The target was an archease domain-containing protein from Amycolatopsis.

Target sequence: MVRLPGAGCTVDHVGSRALADRDGRRPVHAADLRIRAWAACREACLAEAVEAMVRSFLGRVPRPSSDVRFSVSGGSDTDLLRALLTRAIDCIRVLNRIPVSVTVVPTATGLSVECATVDAGAVLPCGALPKRVSATGLRCEPASDGRWLATALIDV

Starting minibinder: DRARELRRLFRERQAEMSRRIQELQREAARRRAEARARGEPEPEPEAEPPPEQAVTELWKQMQEALREGERTGDYARARREIREIMRRFRAL

Co-folded model of the target and the binder:
């Protein structure tokens, strides 16, 4: 039996509208980005989720040039996932820094997050930038096989 | 390559630390539930750091080692530092 790797992710474009209509035949509509991530622990799973979101629009990952540090808090693992992804989107959209290598450590009040970042001006995105975490489709939980799973829908 | 191997090592070691934190948190929750069942006063959150804090401090050091290795490309040094941190973790 082939086993899945201990950590990983998938990224799919999900939408209610057609995506391939740019060259004048049909308009390309915005679609949700579905992220699924898994890892051996919650913190690694959360990091995988952020990195998956970044890889959806950034093909090759350059060597990072700077760091960003922040904390998030939340009453549930799903709240922590939402807060983490929201802060990562803010890093991209407001700070113009792309978190390409993410590490997450638990704290008494939530999570301590440190990201190695690249300047968004130094890269050429190959996909749409994330806008926000969708209100639906967000999960972060342990699975029956002992791994952790995270799922999120991201508006792009 | 060497960067991917360093990140794999980090992920494996952080999973050990995460399991330890969960064990400590479950133990604390169990003690609170037992005190409540006996009608004893529940312990207040301590002014002292919680027992898992020693683990999270080592975890942060391991995170710093990973980031320095990624920044400098000196993956062998980063791996040595992570292994030293794990020795201290296991001695807790």
């Amino acid at each position: 039996m082939v086993r899945l790797p201990g950590a990983g992710c998938t990224v799919d474009h999900v939408g209610s509208r057609a995506l391939a209509d740019r060259d004048g035949r049909r308009p390309v509509h915005a679609a949700d980005l579905r992220i699924r991530a898994w890892a051996a622990c919650r913190e690694a799973c959360l990091a995988e989720a952020v990195e998956a979101m970044v890889r959806s629009f950034l093909g090759r990952v350059p060597r990072p040039s700077s760091d960003v540090r922040f904390s998030v808090s939340g009453g549930s693992d799903t709240d922590l996932l939402r807060a983490l992804l929201t802060r990562a989107i803010d890093c991209i959209r407001v700070l113009n820094r792309i978190p390409v290598s993410v590490t997450v450590v638990p704290t008494a009040t939530g999570l301590s997050v440190e990201c190695a970042t690249v300047d968004a001006g130094a890269v050429l995105p190959c996909g749409a930038l994330p806008k926000r975490v969708s209100a639906t489709g967000l999960r972060c939980e342990p699975a029956s096989d002992g791994r952790w799973l995270a799922t999120a829908l991201i508006d792009v | 390559d060497r960067a991917r191997e360093l990140r794999r090592l980090f992920r494996e070691r952080q999973a050990e630390m995460s399991r330890r934190i969960q064990e400590l948190q479950r133990e604390a929750a169990r003690r609170r539930a037992e005190a409540r069942a006996r009608g004893e006063p529940e312990p207040e959150p301590e002014a002292e750091p919680p027992p898992e804090q020693a683990v999270t401090e080592l975890w942060k050091q391991m995170q710093e080692a990973l980031r320095e290795g990624e920044r400098t490309g000196d993956y062998a040094r980063a791996r040595r530092e992570i292994r030293e941190i794990m020795r201290r973790f296991r001695a807790l």

All structures and effects on binding here were computed, and none was tested by experiment.

The first trial was Q63A, in the binder's second helix, where Gln63 hydrogen-bonded to target Thr103 and lay against both it and Glu114. Due to this change, the predicted interaction was greatly reinforced, and the variant became the reference, the design to beat. Ala63 kept only the packing against Thr103. My inference is that a methyl group fitted this spot better than a long polar side chain, even at the price of a hydrogen bond.

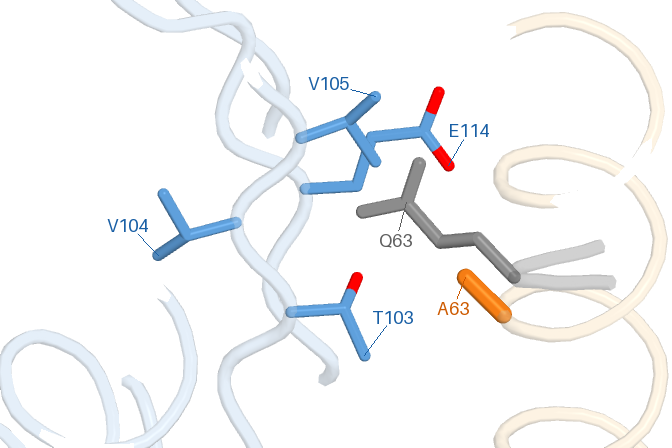
Q63A, with the old side chain in gray, the new one in orange, and target Thr103, Val104, Val105 and Glu114 in blue. Throughout, dashed lines are the polar contacts of just the one model drawn; the description keeps to bonds found in a majority of the models.

Trial 2 made A15F in the first helix, where Ala15 only grazed target Ala40 and Cys41. The mutation boosted predicted affinity and joined Q63A in the reference. Phe15 rested against target Leu4 and Ala40, and binder Glu12 also gained contact with Leu4. The ring probably covered a nonpolar patch that alanine was too short to reach.

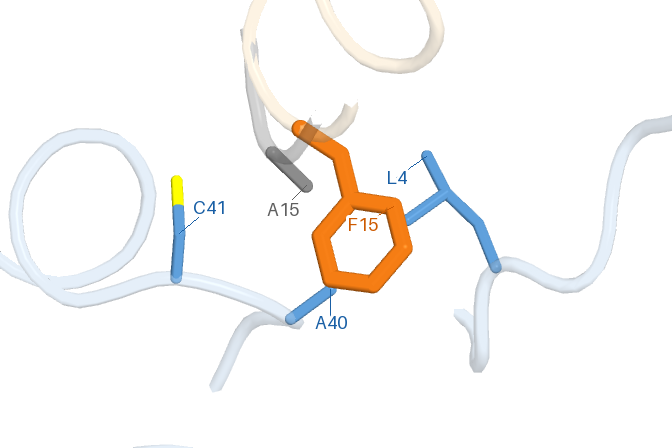
A15F beside target Leu4, Ala40 and Cys41.

Trial 3 was E64R, reversing a second-helix charge that sat near the similarly negative target Glu114. With this change made, modelled affinity was preserved, and the reference stayed as it was. Arg64 formed a salt bridge with Glu114 but approached the positive target Arg69, so the new attraction may have been offset by a new repulsion.

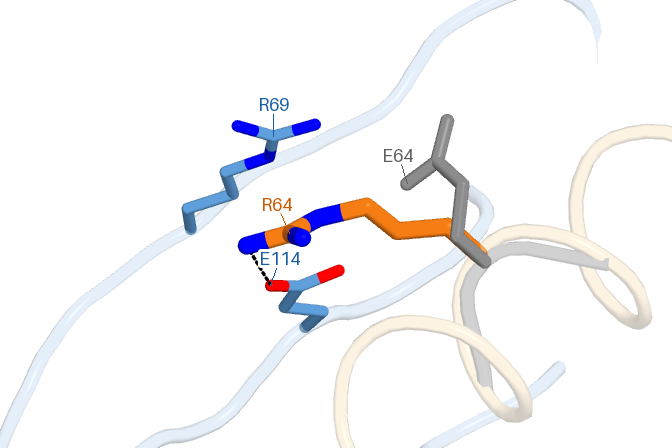
E64R with target Arg69 and Glu114.

In trial 4, E5R replaced a first-helix glutamate that had no consistent contact with the target. Modelled in the complex, the variant seemed no different as a binder and was not kept. Arg5 found no partner either, which likely explains why its charge mattered little.

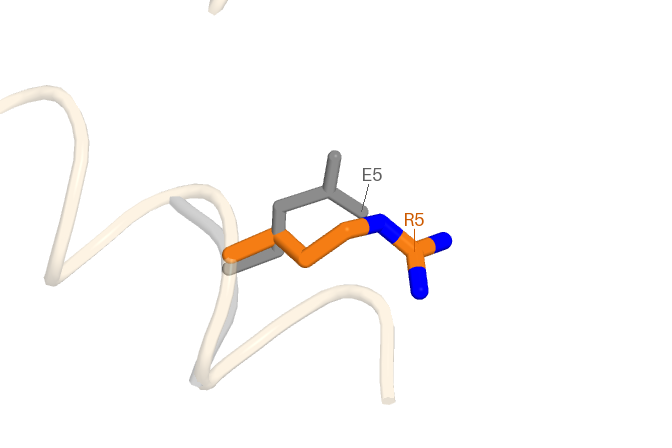
E5R, with no target residue near enough to draw.

Trial 5 combined Q14E, W59H and E70L. Binder Gln14 lay against target Cys41, Trp59 covered target Glu43, Val105 and Pro106, and Glu70 hydrogen-bonded to target Ser101. Following these changes, the target was predicted to be bound far worse than by the reference. The variant could not be placed reliably, so there were no new contacts to read. Shrinking the tryptophan was a plausible cause, but this trial could not separate the three changes.

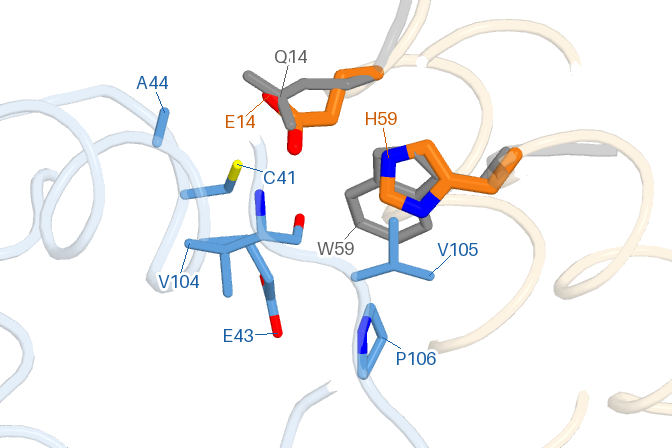
W59H and Q14E laid onto the reference pose, near target Cys41, Glu43, Val105 and Pro106.

Trial 6 made R7N, R11M and E70D. Binder Arg7 formed a salt bridge with target Glu51, Arg11 paired with target Glu48 and Glu51, and both Arg7 and binder Glu70 hydrogen-bonded to target Ser101. I'd call this set a loser for predicted binding. Asn7 had no lasting contact, Met11 met target Ala44, and Asp70 made a backbone hydrogen bond with target Arg63. These contacts probably did not repay the loss of charge pairing with the target's acidic helix.

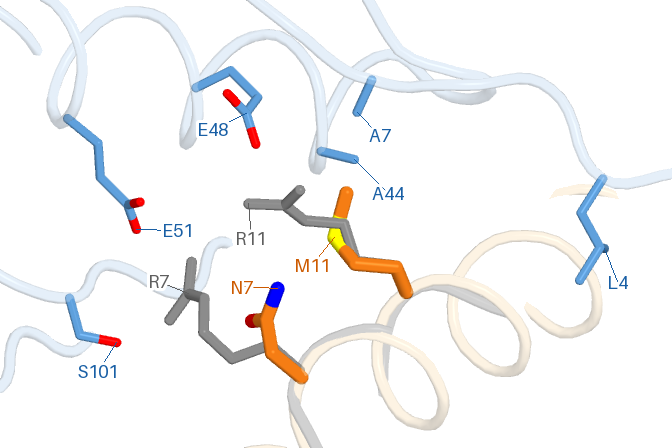
R11M and R7N near target Ala44, Glu48, Glu51 and Ser101.

Trial 7 brought together R13N, L66D and E70Y. Binder Arg13 had no regular partner, Leu66 brushed target Thr103, and Glu70 had its hydrogen bond to target Ser101. Due to these changes, the modelled interaction was severely undermined. Asn13 remained free, Asp66 still brushed Thr103, and Tyr70 leaned on Ser101 without the hydrogen bond, while binder Thr56 lost contact with target Pro106. Aspartate is a poor helix former and may have unsettled the second helix, though its effect was not isolated.

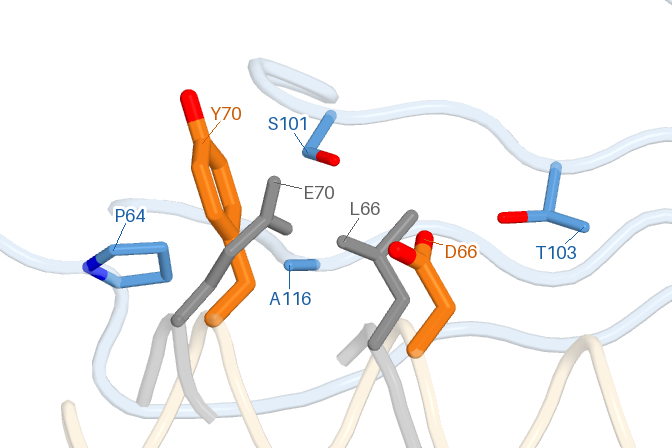
E70Y and L66D with target Pro64, Ser101, Thr103 and Ala116.

Trial 8 was S18A, at a first-helix serine resting against target Cys41. The mutation left predicted affinity about the same and was not adopted. Ala18 held the same contact, suggesting that the hydroxyl was dispensable.

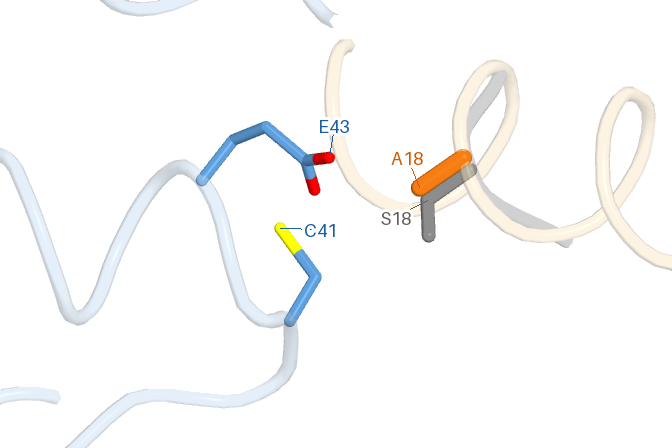
S18A beside target Cys41 and Glu43.

Trial 9 made R71W in the second helix, where Arg71 only skimmed target Arg63 and Pro64. With tryptophan there, computed affinity slipped. Trp71 spread over target Pro64, Ser65 and Ser66, so the contacts did not explain the decline. Touching more of the target did not by itself make a better design.

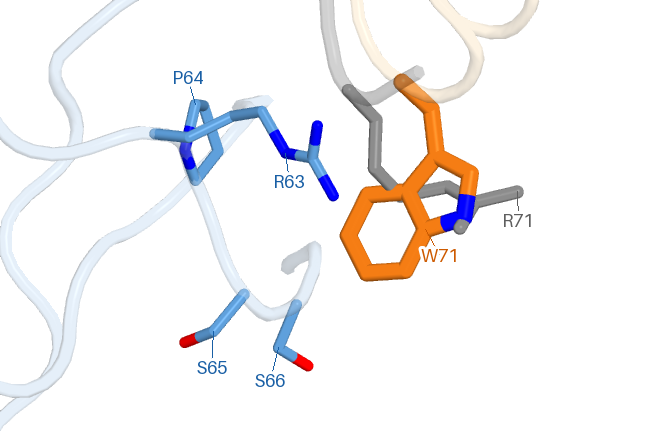
R71W with target Arg63, Pro64, Ser65 and Ser66.

Trial 10 combined F10G, S18F and T72E. Binder Phe10 sat against target Thr103, Ser18 touched target Cys41, and Thr72 made a backbone hydrogen bond with target Arg63. Modelled with the target, this variant seemed a much weaker binder. No trustworthy binding arrangement emerged. Replacing a packed ring with flexible glycine could have hurt, as could crowding position 18.

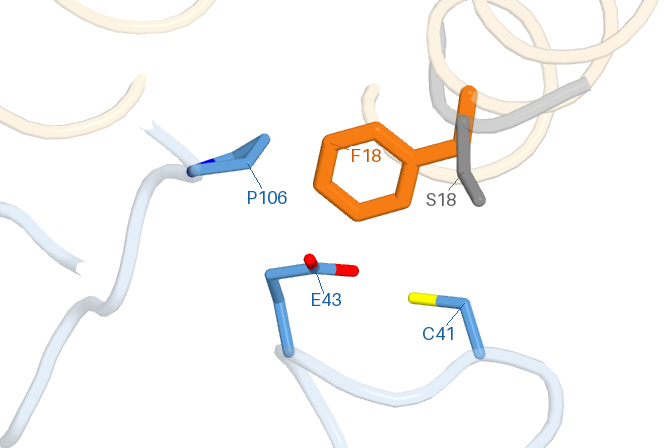
S18F superimposed on the reference pose, with target Cys41, Glu43 and Pro106.

Trial 11 put A63Q, L66F and R67Q into the second helix. Ala63 packed against target Thr103, Leu66 lightly touched it, and Arg67 hydrogen-bonded to it while lying along target Glu114 in a salt bridge. Following these changes, binding was expected to be far worse than for the reference. The complex was too uncertain to assign contacts. Restoring Gln63 undid an earlier gain and neutral Gln67 could not form a salt bridge, so both were reasonable suspects.

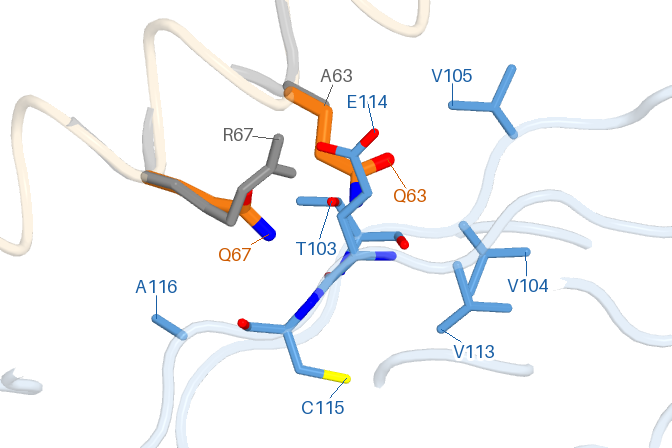
R67Q and A63Q overlaid on the reference pose, near target Thr103, Val105 and Glu114.

Trial 12, E64Y, returned to the binder glutamate near target Glu114. I'd call it neutral for predicted binding, and it was not kept. Tyr64 made no persistent contact, while binder Glu68 came close to the likewise negative target Asp67. One repulsion may simply have replaced another.

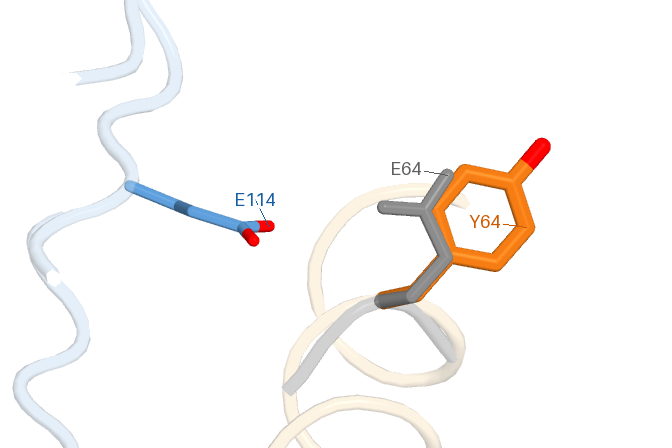
E64Y with target Glu114.

Trial 13 made S18G, R19A and K60L. Binder Ser18 touched target Cys41, Arg19 had no stable partner, and Lys60 lay against target Val105. Due to this combination, the predicted interaction was greatly weakened. Leu60 still met Val105, but neither Gly18 nor Ala19 engaged the target, and binder Thr56 came away from target Pro106. Since alanine had been tolerated at 18, glycine may have removed useful packing or loosened the helix, though the other changes could have contributed.

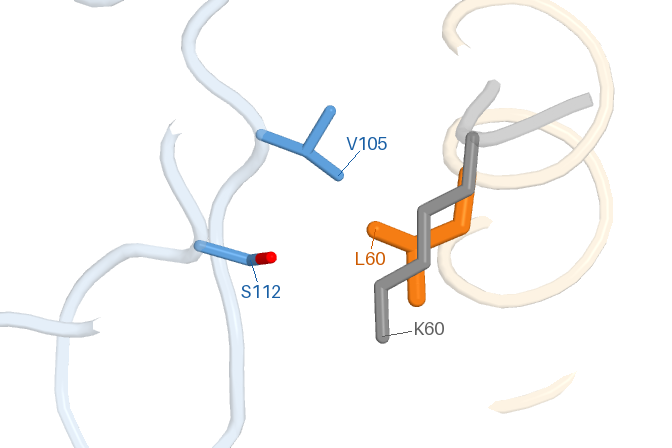
K60L near target Val105 and Ser112.

Trial 14 made W59H alone, at the second-helix tryptophan spanning target Glu43, Val105 and Pro106. The mutation badly compromised predicted affinity. His59 retained Val105 and Pro106 but no longer reached Glu43. Binder Thr56 lost Pro106, while binder Gln14 gained a hydrogen bond to the backbone of target Val104. The broad indole apparently filled this site in a way the smaller, more polar ring could not, and this change could have sufficed for the result of trial 5.

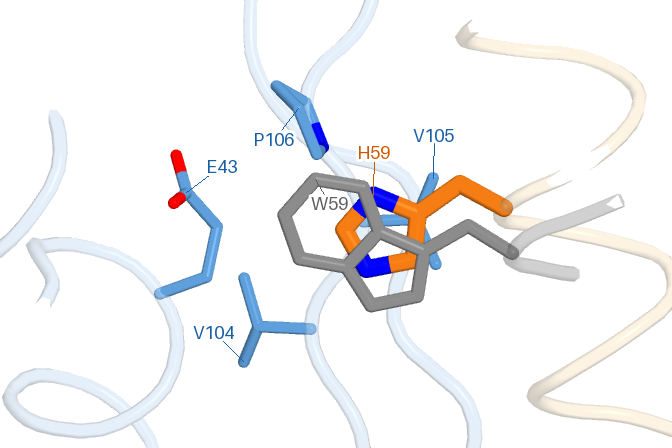
W59H with target Glu43, Val104, Val105 and Pro106.

Trial 15 was E57R, at a second-helix position without sustained target contact. With the charge reversed, computed affinity held level, and the reference stood. Arg57 also stayed clear of the target, the likely reason that so little changed.

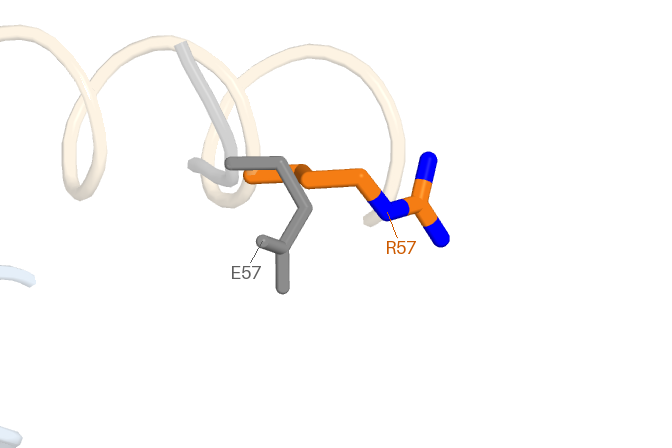
E57R, with no target residue within drawing range.

Trial 16 combined F10Y, R19M and E64R. Binder Phe10 rested on target Thr103, Arg19 was unengaged, and Glu64 sat near target Glu114. Modelled in the complex, the variant seemed a stronger binder, and all three changes entered the reference. Tyr10 kept Thr103, Met19 remained unengaged, and Arg64 again paired with Glu114 close to target Arg69. Binder Gln14 also picked up target Ala44. Because E64R alone had been neutral, the gain presumably involved the other changes or the combination.

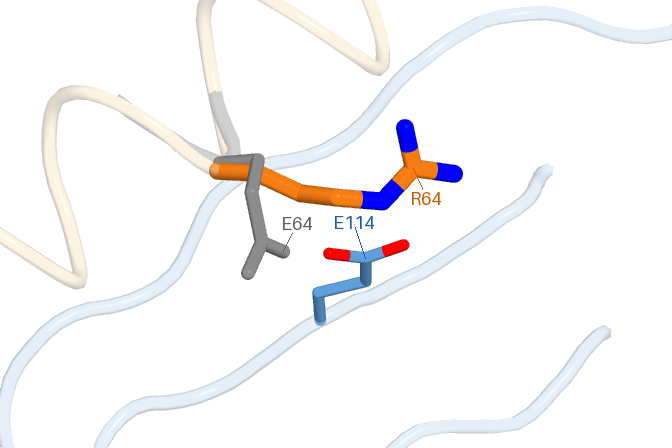
E64R beside target Glu114.

Trial 17 made R13N alone, at a first-helix arginine that just reached target Met1 in the new reference. Following the change, the target was predicted to be bound about as well as before, so the reference stayed. Asn13 made no regular contact, suggesting that the touch on Met1 was worth little and that the loss in trial 7 owed more to L66D, E70Y or both.

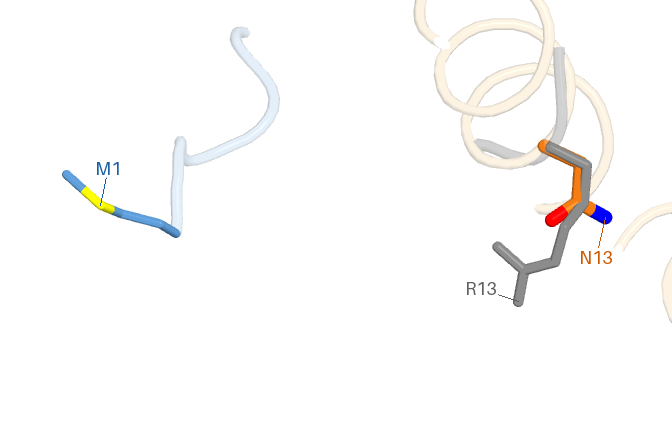
R13N with target Met1.

Trial 18, R13D, put a negative charge in place of that same arginine near target Met1. I'd call it neutral for modelled binding, and it was not adopted. Asp13 had no lasting contact either, consistent with a peripheral position that accepted positive, neutral and negative side chains.

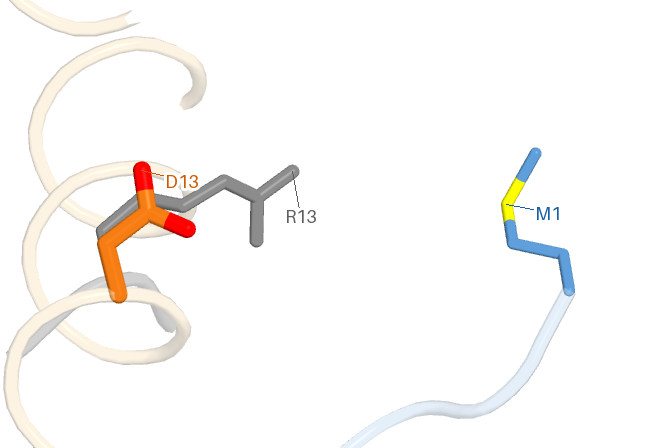
R13D with target Met1.

The best design overall came from trial 16 and carried F10Y, A15F, R19M, Q63A and E64R. It was predicted to bind far better than the starting minibinder, with a confidently modelled interface.

Final sequence: DRARELRRLYRERQFEMSMRIQELQREAARRRAEARARGEPEPEPEAEPPPEQAVTELWKQMARALREGERTGDYARARREIREIMRRFRAL

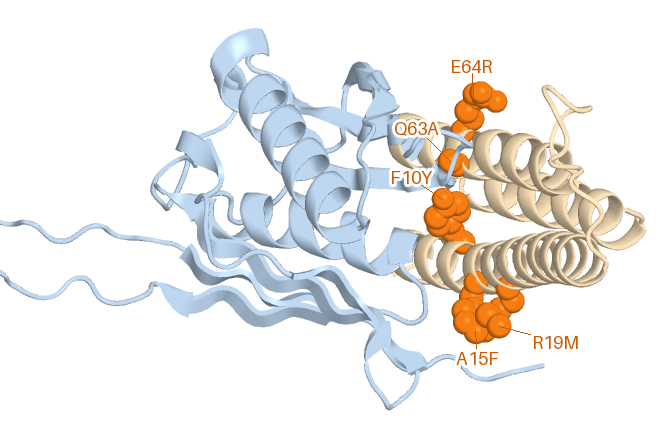
The whole final complex, with the target pale blue, the binder pale orange and the side chains that differ from the start as orange spheres.

For this target, the predictions favored close packing from two helices, supported by complementary charges. On the binder's second helix, the clearest preferences were a large tryptophan at 59 over target Glu43, Val105 and Pro106, and a small alanine at 63 against target Thr103. On the first, they favored phenylalanine at 15 for target Leu4 and Ala40, and accepted serine or alanine at 18 against target Cys41.

With less certainty, since these positions changed only in groups, the predictions also favored keeping an aromatic ring at binder position 10, arginines at 7 and 11 facing target Glu51 and Glu48, arginine at 67 facing target Glu114, and glutamate at 70 for target Ser101. Binder positions 5, 13, 57 and 64 tolerated charge reversal but gained nothing from it alone. The models argued against histidine at 59, glutamine at 63 and tryptophan at 71, and more tentatively against glycine at 10 or 18 and aspartate at 66.